A glutamate on a loop of Response regulator rcp1, from Sporocytophaga, meets both chains of the starting antibody Fv. On one side of it lies an arginine-rich helix, and on the other a strand.

Target, possibly one domain of the protein: MPEKKFNKVLLVDDDKINNYINLRLIRRIGLSEEIIVTNNGQEAITYLKKCDKNELPTLILLDINMPVMDGFEFLEEYEKLKVNTVERPMIVVLTTSTNTNDIKKVESSPIAAGYINKPLTEENLLGFIRRNASVV

Starting Fv: VH: EVQLQQSGPELEKPGASVKISCMASGYDFEDYSMNWVKQSNGKSLEWIGNIYPDDDLVRYNQKFKDKATLTVDKSSSTAYMQLKSLTSEDSAVYYCARGFGVITPSNNKVYWGQGTSVTVSS VL: DIVMTQSPATLSVTPGDRVSLSCRASQSVGNFLHWYQQKSHESPRLLIKYVSSSGIPSRFSGSGSGSDFTLSINSVEPEDVGVYYCQNHKYLAYTFGSGTKLEIK

The predicted pose of the binder on its target:
Amino acid sequence: MPEKKFNKVLLVDDDKINNYINLRLIRRIGLSEEIIVTNNGQEAITYLKKCDKNELPTLILLDINMPVMDGFEFLEEYEKLKVNTVERPMIVVLTTSTNTNDIKKVESSPIAAGYINKPLTEENLLGFIRRNASVV
Amino acid sequence: EVQLQQSGPELEKPGASVKISCMASGYDFEDYSMNWVKQSNGKSLEWIGNIYPDDDLVRYNQKFKDKATLTVDKSSSTAYMQLKSLTSEDSAVYYCARGFGVITPSNNKVYWGQGTSVTVSS
Amino acid sequence: DIVMTQSPATLSVTPGDRVSLSCRASQSVGNFLHWYQQKSHESPRLLIKYVSSSGIPSRFSGSGSGSDFTLSINSVEPEDVGVYYCQNHKYLAYTFGSGTKLEIK
């Protein structure tokens, strides 16, 4: 059983296959019983605006390259929501190792907890969570 | 409207097996986990395990790992729980319950079946 | 397994009373604590998830964190008679407490 469990996980990725693979990974690890899948940043923001304060996701897995609203635009829009007071979500950016500009943008973000190189695996996800358990 | 319709009461002998069904309607069966809960003699509830219909992932309370087997039939939107090697301690009401597990933003309330009474004669 | 201890076992009240039901976990469950209500001859129903999410009706509220939790009813109504269970939902085996029976005097 993982040391940290999340009440709700939000997946934000335009690739439906990636979302399904990551959904199954989260279930098998036992990180959360409630997983919300969205296919772009705008869909995710719309969902978050409708959430009650105590029903907000505590883990967000965010792909960068998406149509409609990409991952960096999502981060900007998330800051505008001014979600406050309750535990801030752990926002993890998913990227490839060849996107050095993306890495710099993630590192400069005040709300992203960091990044994980794709593909997402049990090892890299749990390792990230362990290193960041007292953050966010 | 979400409904979970369980199979009827069972009366069995010690050592037998029983299979309880839970037919789901009013929602997309593959989007939610199905949970099973035991309630004996009006005592506290015990979580038995859950199953995700869209893959082969099943999780068990360790106490029930060798007692219960959870399966689904996606074509009929029906979940099953088989109890084997019945003893008088298995006499209880068994509930199915739709758990959390929303793949898209939607209603994520928990719904319970009406319960199935299992009585194991002594 | 995490042991969930509820107190009192039975609570007898007058309609309109404000009451509190206690639930303690043998180790921290964070905010992964749910409350269920079961009326006579009915299935349980989820009343409050994650300690304090909106319950229906509004007279129900939950509080606490870690290992010590409370369900409050600010004005008991006759239809609130039943048994209230807490559940650990952080660690398998997702254990329930033994329940608090709420009765009207």

All structures and binding outcomes here are computed predictions, not measurements. Numbering is sequential along each chain. H: and L: mark the antibody's heavy and light chains, and target residues have no prefix. Each variant is built on the parent, the best design so far, which changes only when a variant outranks it.

## Variant 1

Q: In CDR-H3, H:F100 rests against E33 and E34, and H:G101 hydrogen-bonds to E33, backbone to backbone. What follows from F to N at position H:100 and G to H at position H:101?

A: The variant ranks lower. H:H101 reaches L23 and I35 and bonds to R27, but H:N100 only grazes the glutamates, and L:K49 loses its salt bridge to E55. Lost aromatic packing may outweigh the gains.

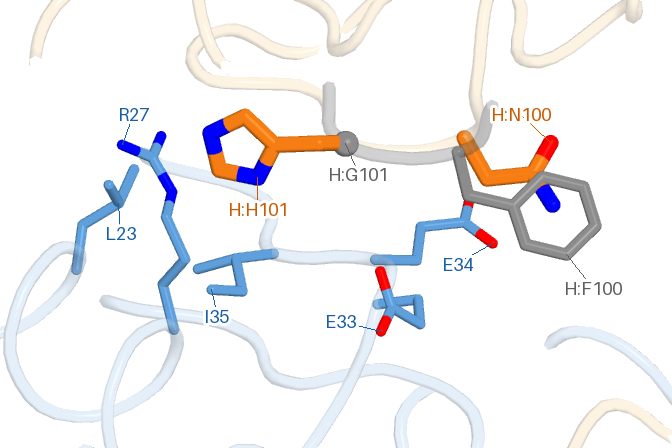
Substitutions at H:100 and H:101 beside L23, R27, E33, E34 and I35, with old side chains gray, new ones orange and target residues blue. Each close-up shows one of several predicted models, with close polar atoms joined by dashes; the description keeps to bonds found in a majority of the models.

## Variant 2

Q: In CDR-H2, H:Y52 lies against R27 and hydrogen-bonds to E33, while H:D54 has a salt bridge to R27 and a backbone hydrogen bond with Y20. How do Y to W at position H:52 and D to Y at position H:54 fare?

A: Binding is predicted to be weaker. H:W52 touches L23 and H:Y54 touches Y20, but the old polar contacts disappear, as does the bridge from H:D55 to R27. Aromatic bulk seems a poor exchange for charge pairing here.

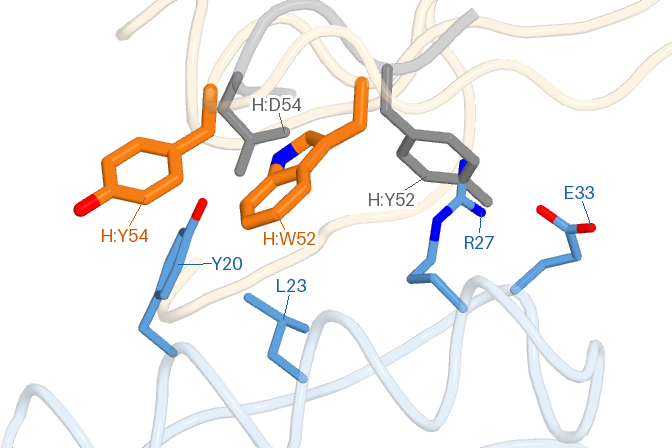
Substitutions at H:52 and H:54, with Y20, L23, R27 and E33.

## Variant 3

Q: H:D54 engages Y20 and R27, and L:L92 in CDR-L3 touches M1. What if D to Y at position H:54 comes with L to K at position L:92?

A: This variant ranks far lower, with no reliable placement on the target. Removing an acid beside R27 plausibly hurts, but the lysine may contribute too.

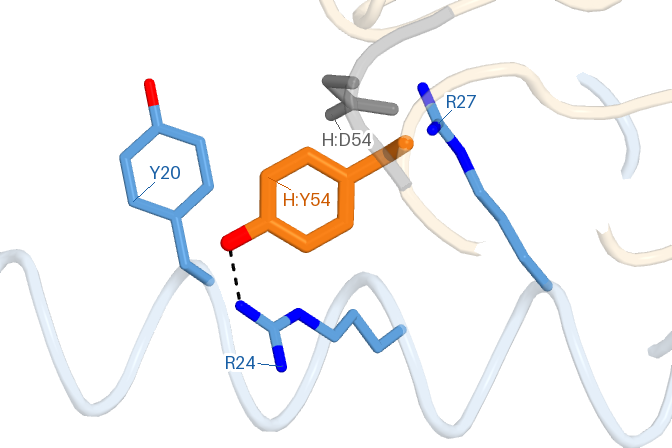
D to Y at position H:54, near Y20, R24 and R27.

## Variant 4

Q: In CDR-H3, H:V102 touches I36, while H:I103 contacts L23 and V37 and pairs with the V37 backbone. What comes of V to I at position H:102 and I to G at position H:103?

A: The variant is predicted to bind more tightly and becomes the parent. H:G103 hydrogen-bonds to the backbones of I35 and V37, H:G101 bonds to that of I35, and H:T104 settles against V37. H:I102 makes only glancing contacts. Shedding a side chain may let the loop lie along the strand, as in a β-sheet, though neither substitution is tested alone.

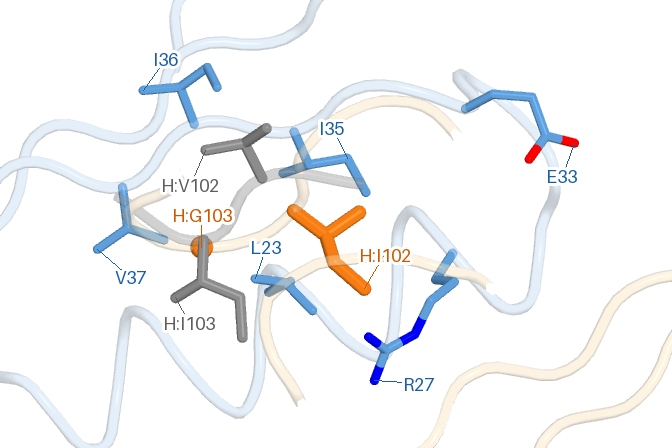
Substitutions at H:102 and H:103, beside L23, I35, I36 and V37.

## Variant 5

Q: H:T104 rests on V37, and L:K90 in CDR-L3 brushes K5. What happens with T to S at position H:104 and K to Y at position L:90?

A: The ranking is about level, so the parent stays. L:Y90 lies against K5 and makes backbone hydrogen bonds with E3 and K5, while H:S104, lacking threonine's methyl, nearly loses V37. A gain and a loss may cancel.

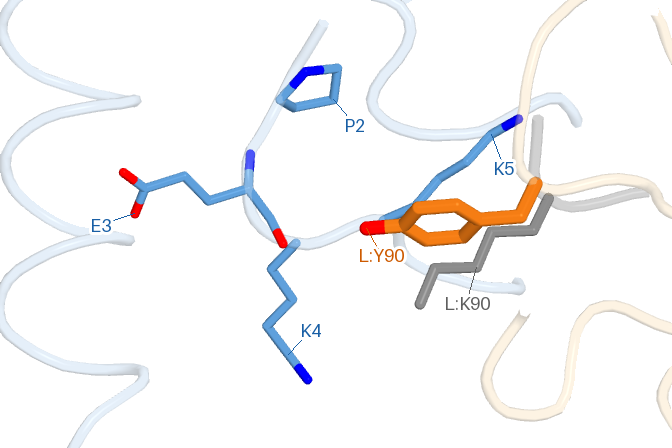
K to Y at position L:90, with P2, E3, K4 and K5.

## Variant 6

Q: H:I102 skims L23, R27, E33 and I35, and H:P105 sits on I36. How do I to V at position H:102 and P to D at position H:105 compare?

A: Predicted binding is essentially unchanged. H:V102 fits against L23 and I35, and H:D105 pairs with K8 and bonds to Y47. The new acid also approaches the like-charged E34, and H:G103 loses its V37 bond, perhaps offsetting those gains.

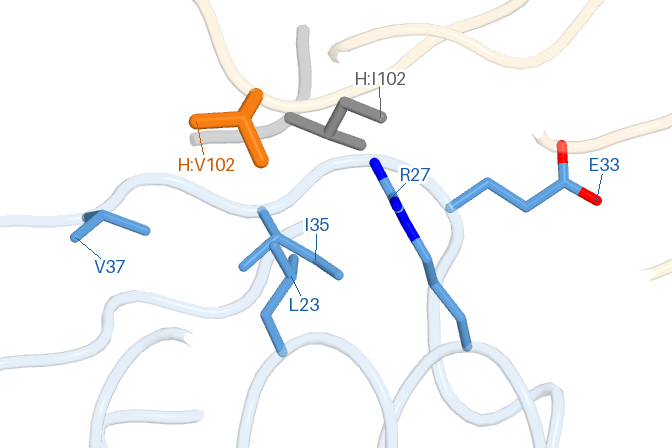
I to V at position H:102, among L23, R27, E33 and I35.

## Variant 7

Q: H:Y52 contacts R27 and bonds to E33, while H:I102 touches the target only lightly. What about Y to F at position H:52 and I to L at position H:102?

A: A weaker binder is expected. H:L102 nestles against L23 and I35, but H:T104 leaves V37. H:F52 keeps R27 yet cannot bond to E33, making the missing hydroxyl a likely cost.

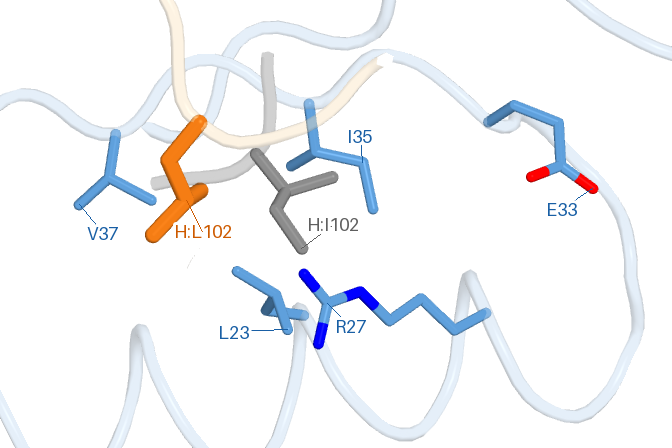
I to L at position H:102, with L23, I35 and V37.

## Variant 8

Q: L:F32 in CDR-L1 covers K5, F6 and N7, and L:S53 in CDR-L2 grazes N54 and E55. What results from F to P at position L:32 and S to H at position L:53?

A: The design ranks lower. L:H53 hydrogen-bonds to E55, but L:P32 scarcely reaches N7, and CDR-H3 loses packing against I36 and V37. Proline probably cannot replace the broad aromatic face.

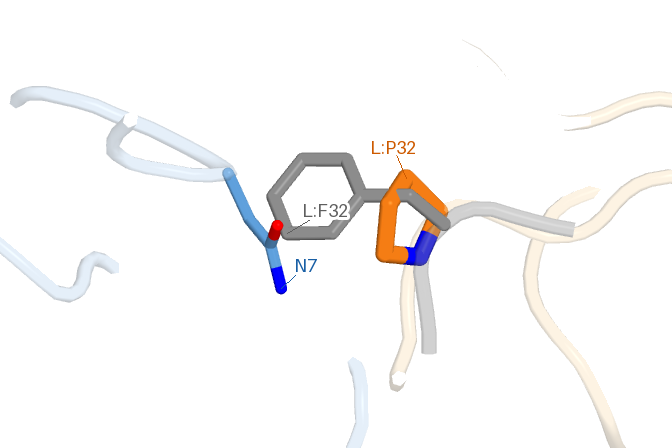
F to P at position L:32 beside N7, with the old binder laid onto the new pose.

## Variant 9

Q: H:N108 in CDR-H3 hydrogen-bonds to E34, and L:Y94 in CDR-L3 bonds to K5 and E33 while leaning on the latter. How do N to S at position H:108 and Y to R at position L:94 fare?

A: The variant is predicted to bind more weakly. L:R94 forms a salt bridge with E33, but H:N50 and H:R59 lose their bonds to it, and H:S108 hardly reaches E34. The new charge pair appears to displace an existing network.

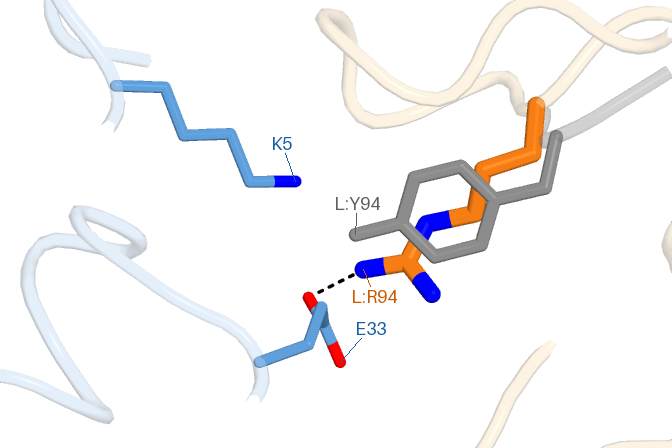
Y to R at position L:94, with K5 and E33.

## Variant 10

Q: H:D54 pairs with R27, and L:K90 just reaches K5. What follows from D to E at position H:54 and K to Y at position L:90?

A: This is expected to be a stronger binder, and both substitutions enter the parent. H:E54 bridges R24 and R27, and also touches and hydrogen-bonds to Y20. L:Y90 again engages E3 and K5. Glutamate's extra reach probably suits the helix, though the tyrosine may share the credit.

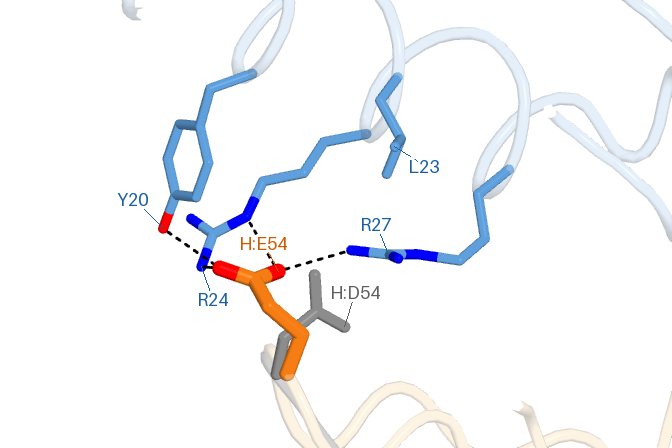
D to E at position H:54, beside Y20, L23, R24 and R27.

## Variant 11

Q: In CDR-H3, H:T104 contacts V37, while H:V110 has no lasting target partner. What comes of T to S at position H:104 and V to I at position H:110?

A: It ranks below the parent. Serine again loosens the V37 contact, H:N50 loses its E33 bond, and H:I110 gains nothing. The methyl may matter, as variant 5 also suggests; the contacts cannot explain any effect of H:I110.

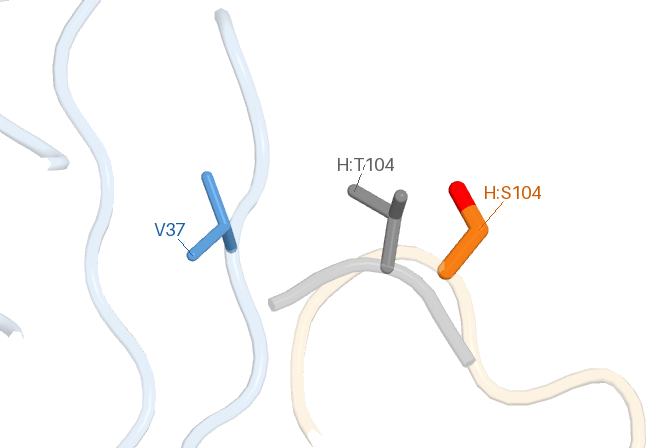
T to S at position H:104, next to V37.

## Variant 12

Q: H:Y52 engages R27 and E33, and H:G103 pairs with the backbones of I35 and V37. What happens with Y to R at position H:52 and G to W at position H:103?

A: Predicted binding is far weaker, and no dependable complex emerges. Arginine could repel R27, and tryptophan could crowd the loop off the strand.

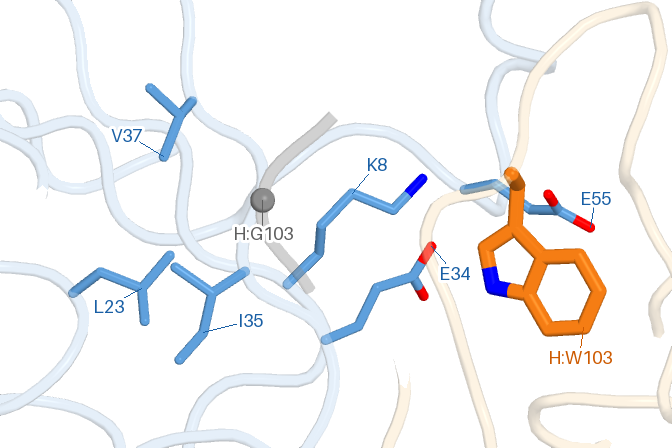
G to W at position H:103, laid onto the parent's pose near L23, E34, I35 and V37.

## Variant 13

Q: L:S54 in CDR-L2 hydrogen-bonds to D52, and L:L92 brushes M1. What about S to T at position L:54 and L to F at position L:92?

A: The variant ranks lower. L:T54 only skims D52 and N54, and L:F92 only skims E33. Losing the D52 bond and the H:N50 bond to E33 may outweigh new packing elsewhere against Y47 and V136.

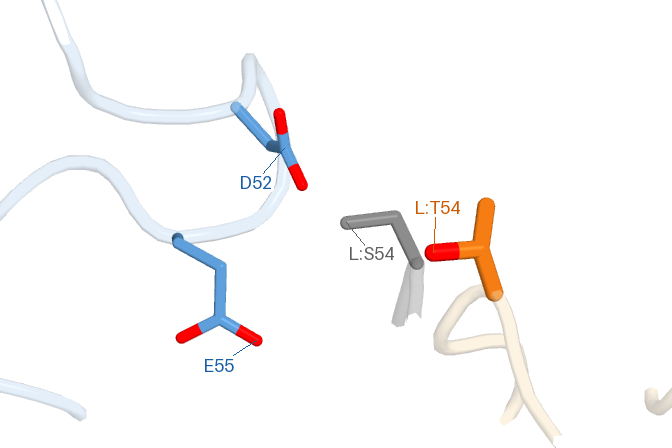
S to T at position L:54, with D52 and E55.

## Variant 14

Q: H:I102 sits loosely by L23, R27, E33 and I35, and the framework residue L:K49 bridges E34 and E55. What results from I to E at position H:102 and K to E at position L:49?

A: A far weaker binder is expected, and its placement is uncertain. Charge reversal likely sets L:E49 against the target's acids, while H:E102 may bring charge into a partly hydrophobic patch.

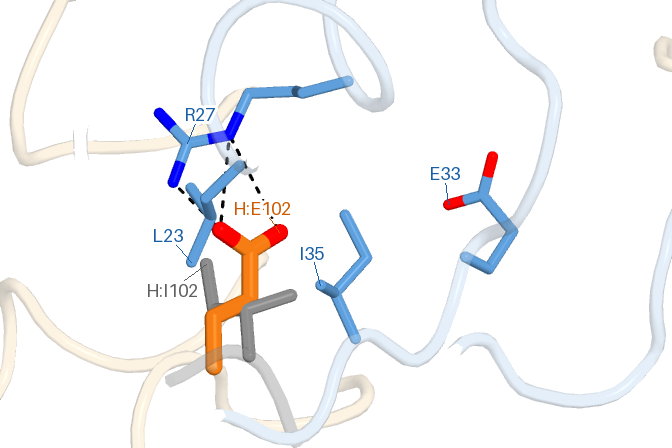
I to E at position H:102, near L23, R27, E33 and I35.

## What the target favors

Variant 10 is the best design, carrying H:I102, H:G103, H:E54 and L:Y90. It ranks far higher than the start, and its interface is predicted with moderate confidence.

Final Fv: VH: EVQLQQSGPELEKPGASVKISCMASGYDFEDYSMNWVKQSNGKSLEWIGNIYPEDDLVRYNQKFKDKATLTVDKSSSTAYMQLKSLTSEDSAVYYCARGFGIGTPSNNKVYWGQGTSVTVSS VL: DIVMTQSPATLSVTPGDRVSLSCRASQSVGNFLHWYQQKSHESPRLLIKYVSSSGIPSRFSGSGSGSDFTLSINSVEPEDVGVYYCQNHYYLAYTFGSGTKLEIK

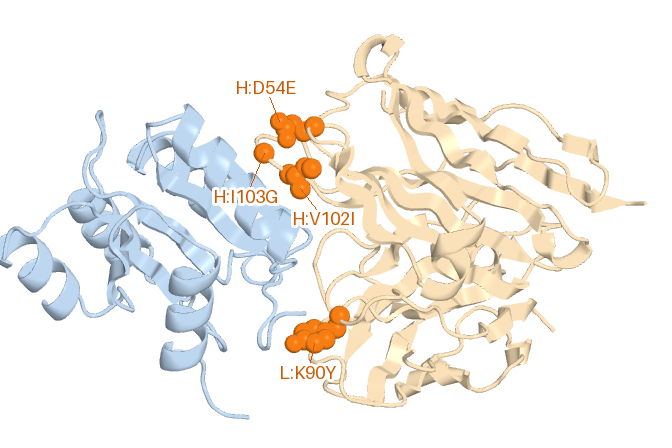
The final complex, with the target pale blue, the binder pale orange and side chains that differ from the start as orange spheres.

Because the substitutions come in pairs, each position's role is an inference. Along the I35 to V37 strand, the predictions favor backbone pairing through glycines at H:101 and H:103, with threonine at H:104 and an aliphatic residue at H:102. At the helix they favor acids at H:54 and H:55, with glutamate at H:54 spanning Y20, R24 and R27.

Around E33, they favor keeping H:N50, H:R59 and the hydroxyl-bearing rings of H:Y52 and L:Y94, with H:F100 alongside. Aromatics at L:32 and L:90 suit the N-terminal loop, a positive charge at L:49 suits E34 and E55, and serine at L:54 suits D52. The predictions argue against bulk at the strand-pairing glycines, like charges facing each other, and new contacts bought at the cost of established hydrogen bonds and salt bridges.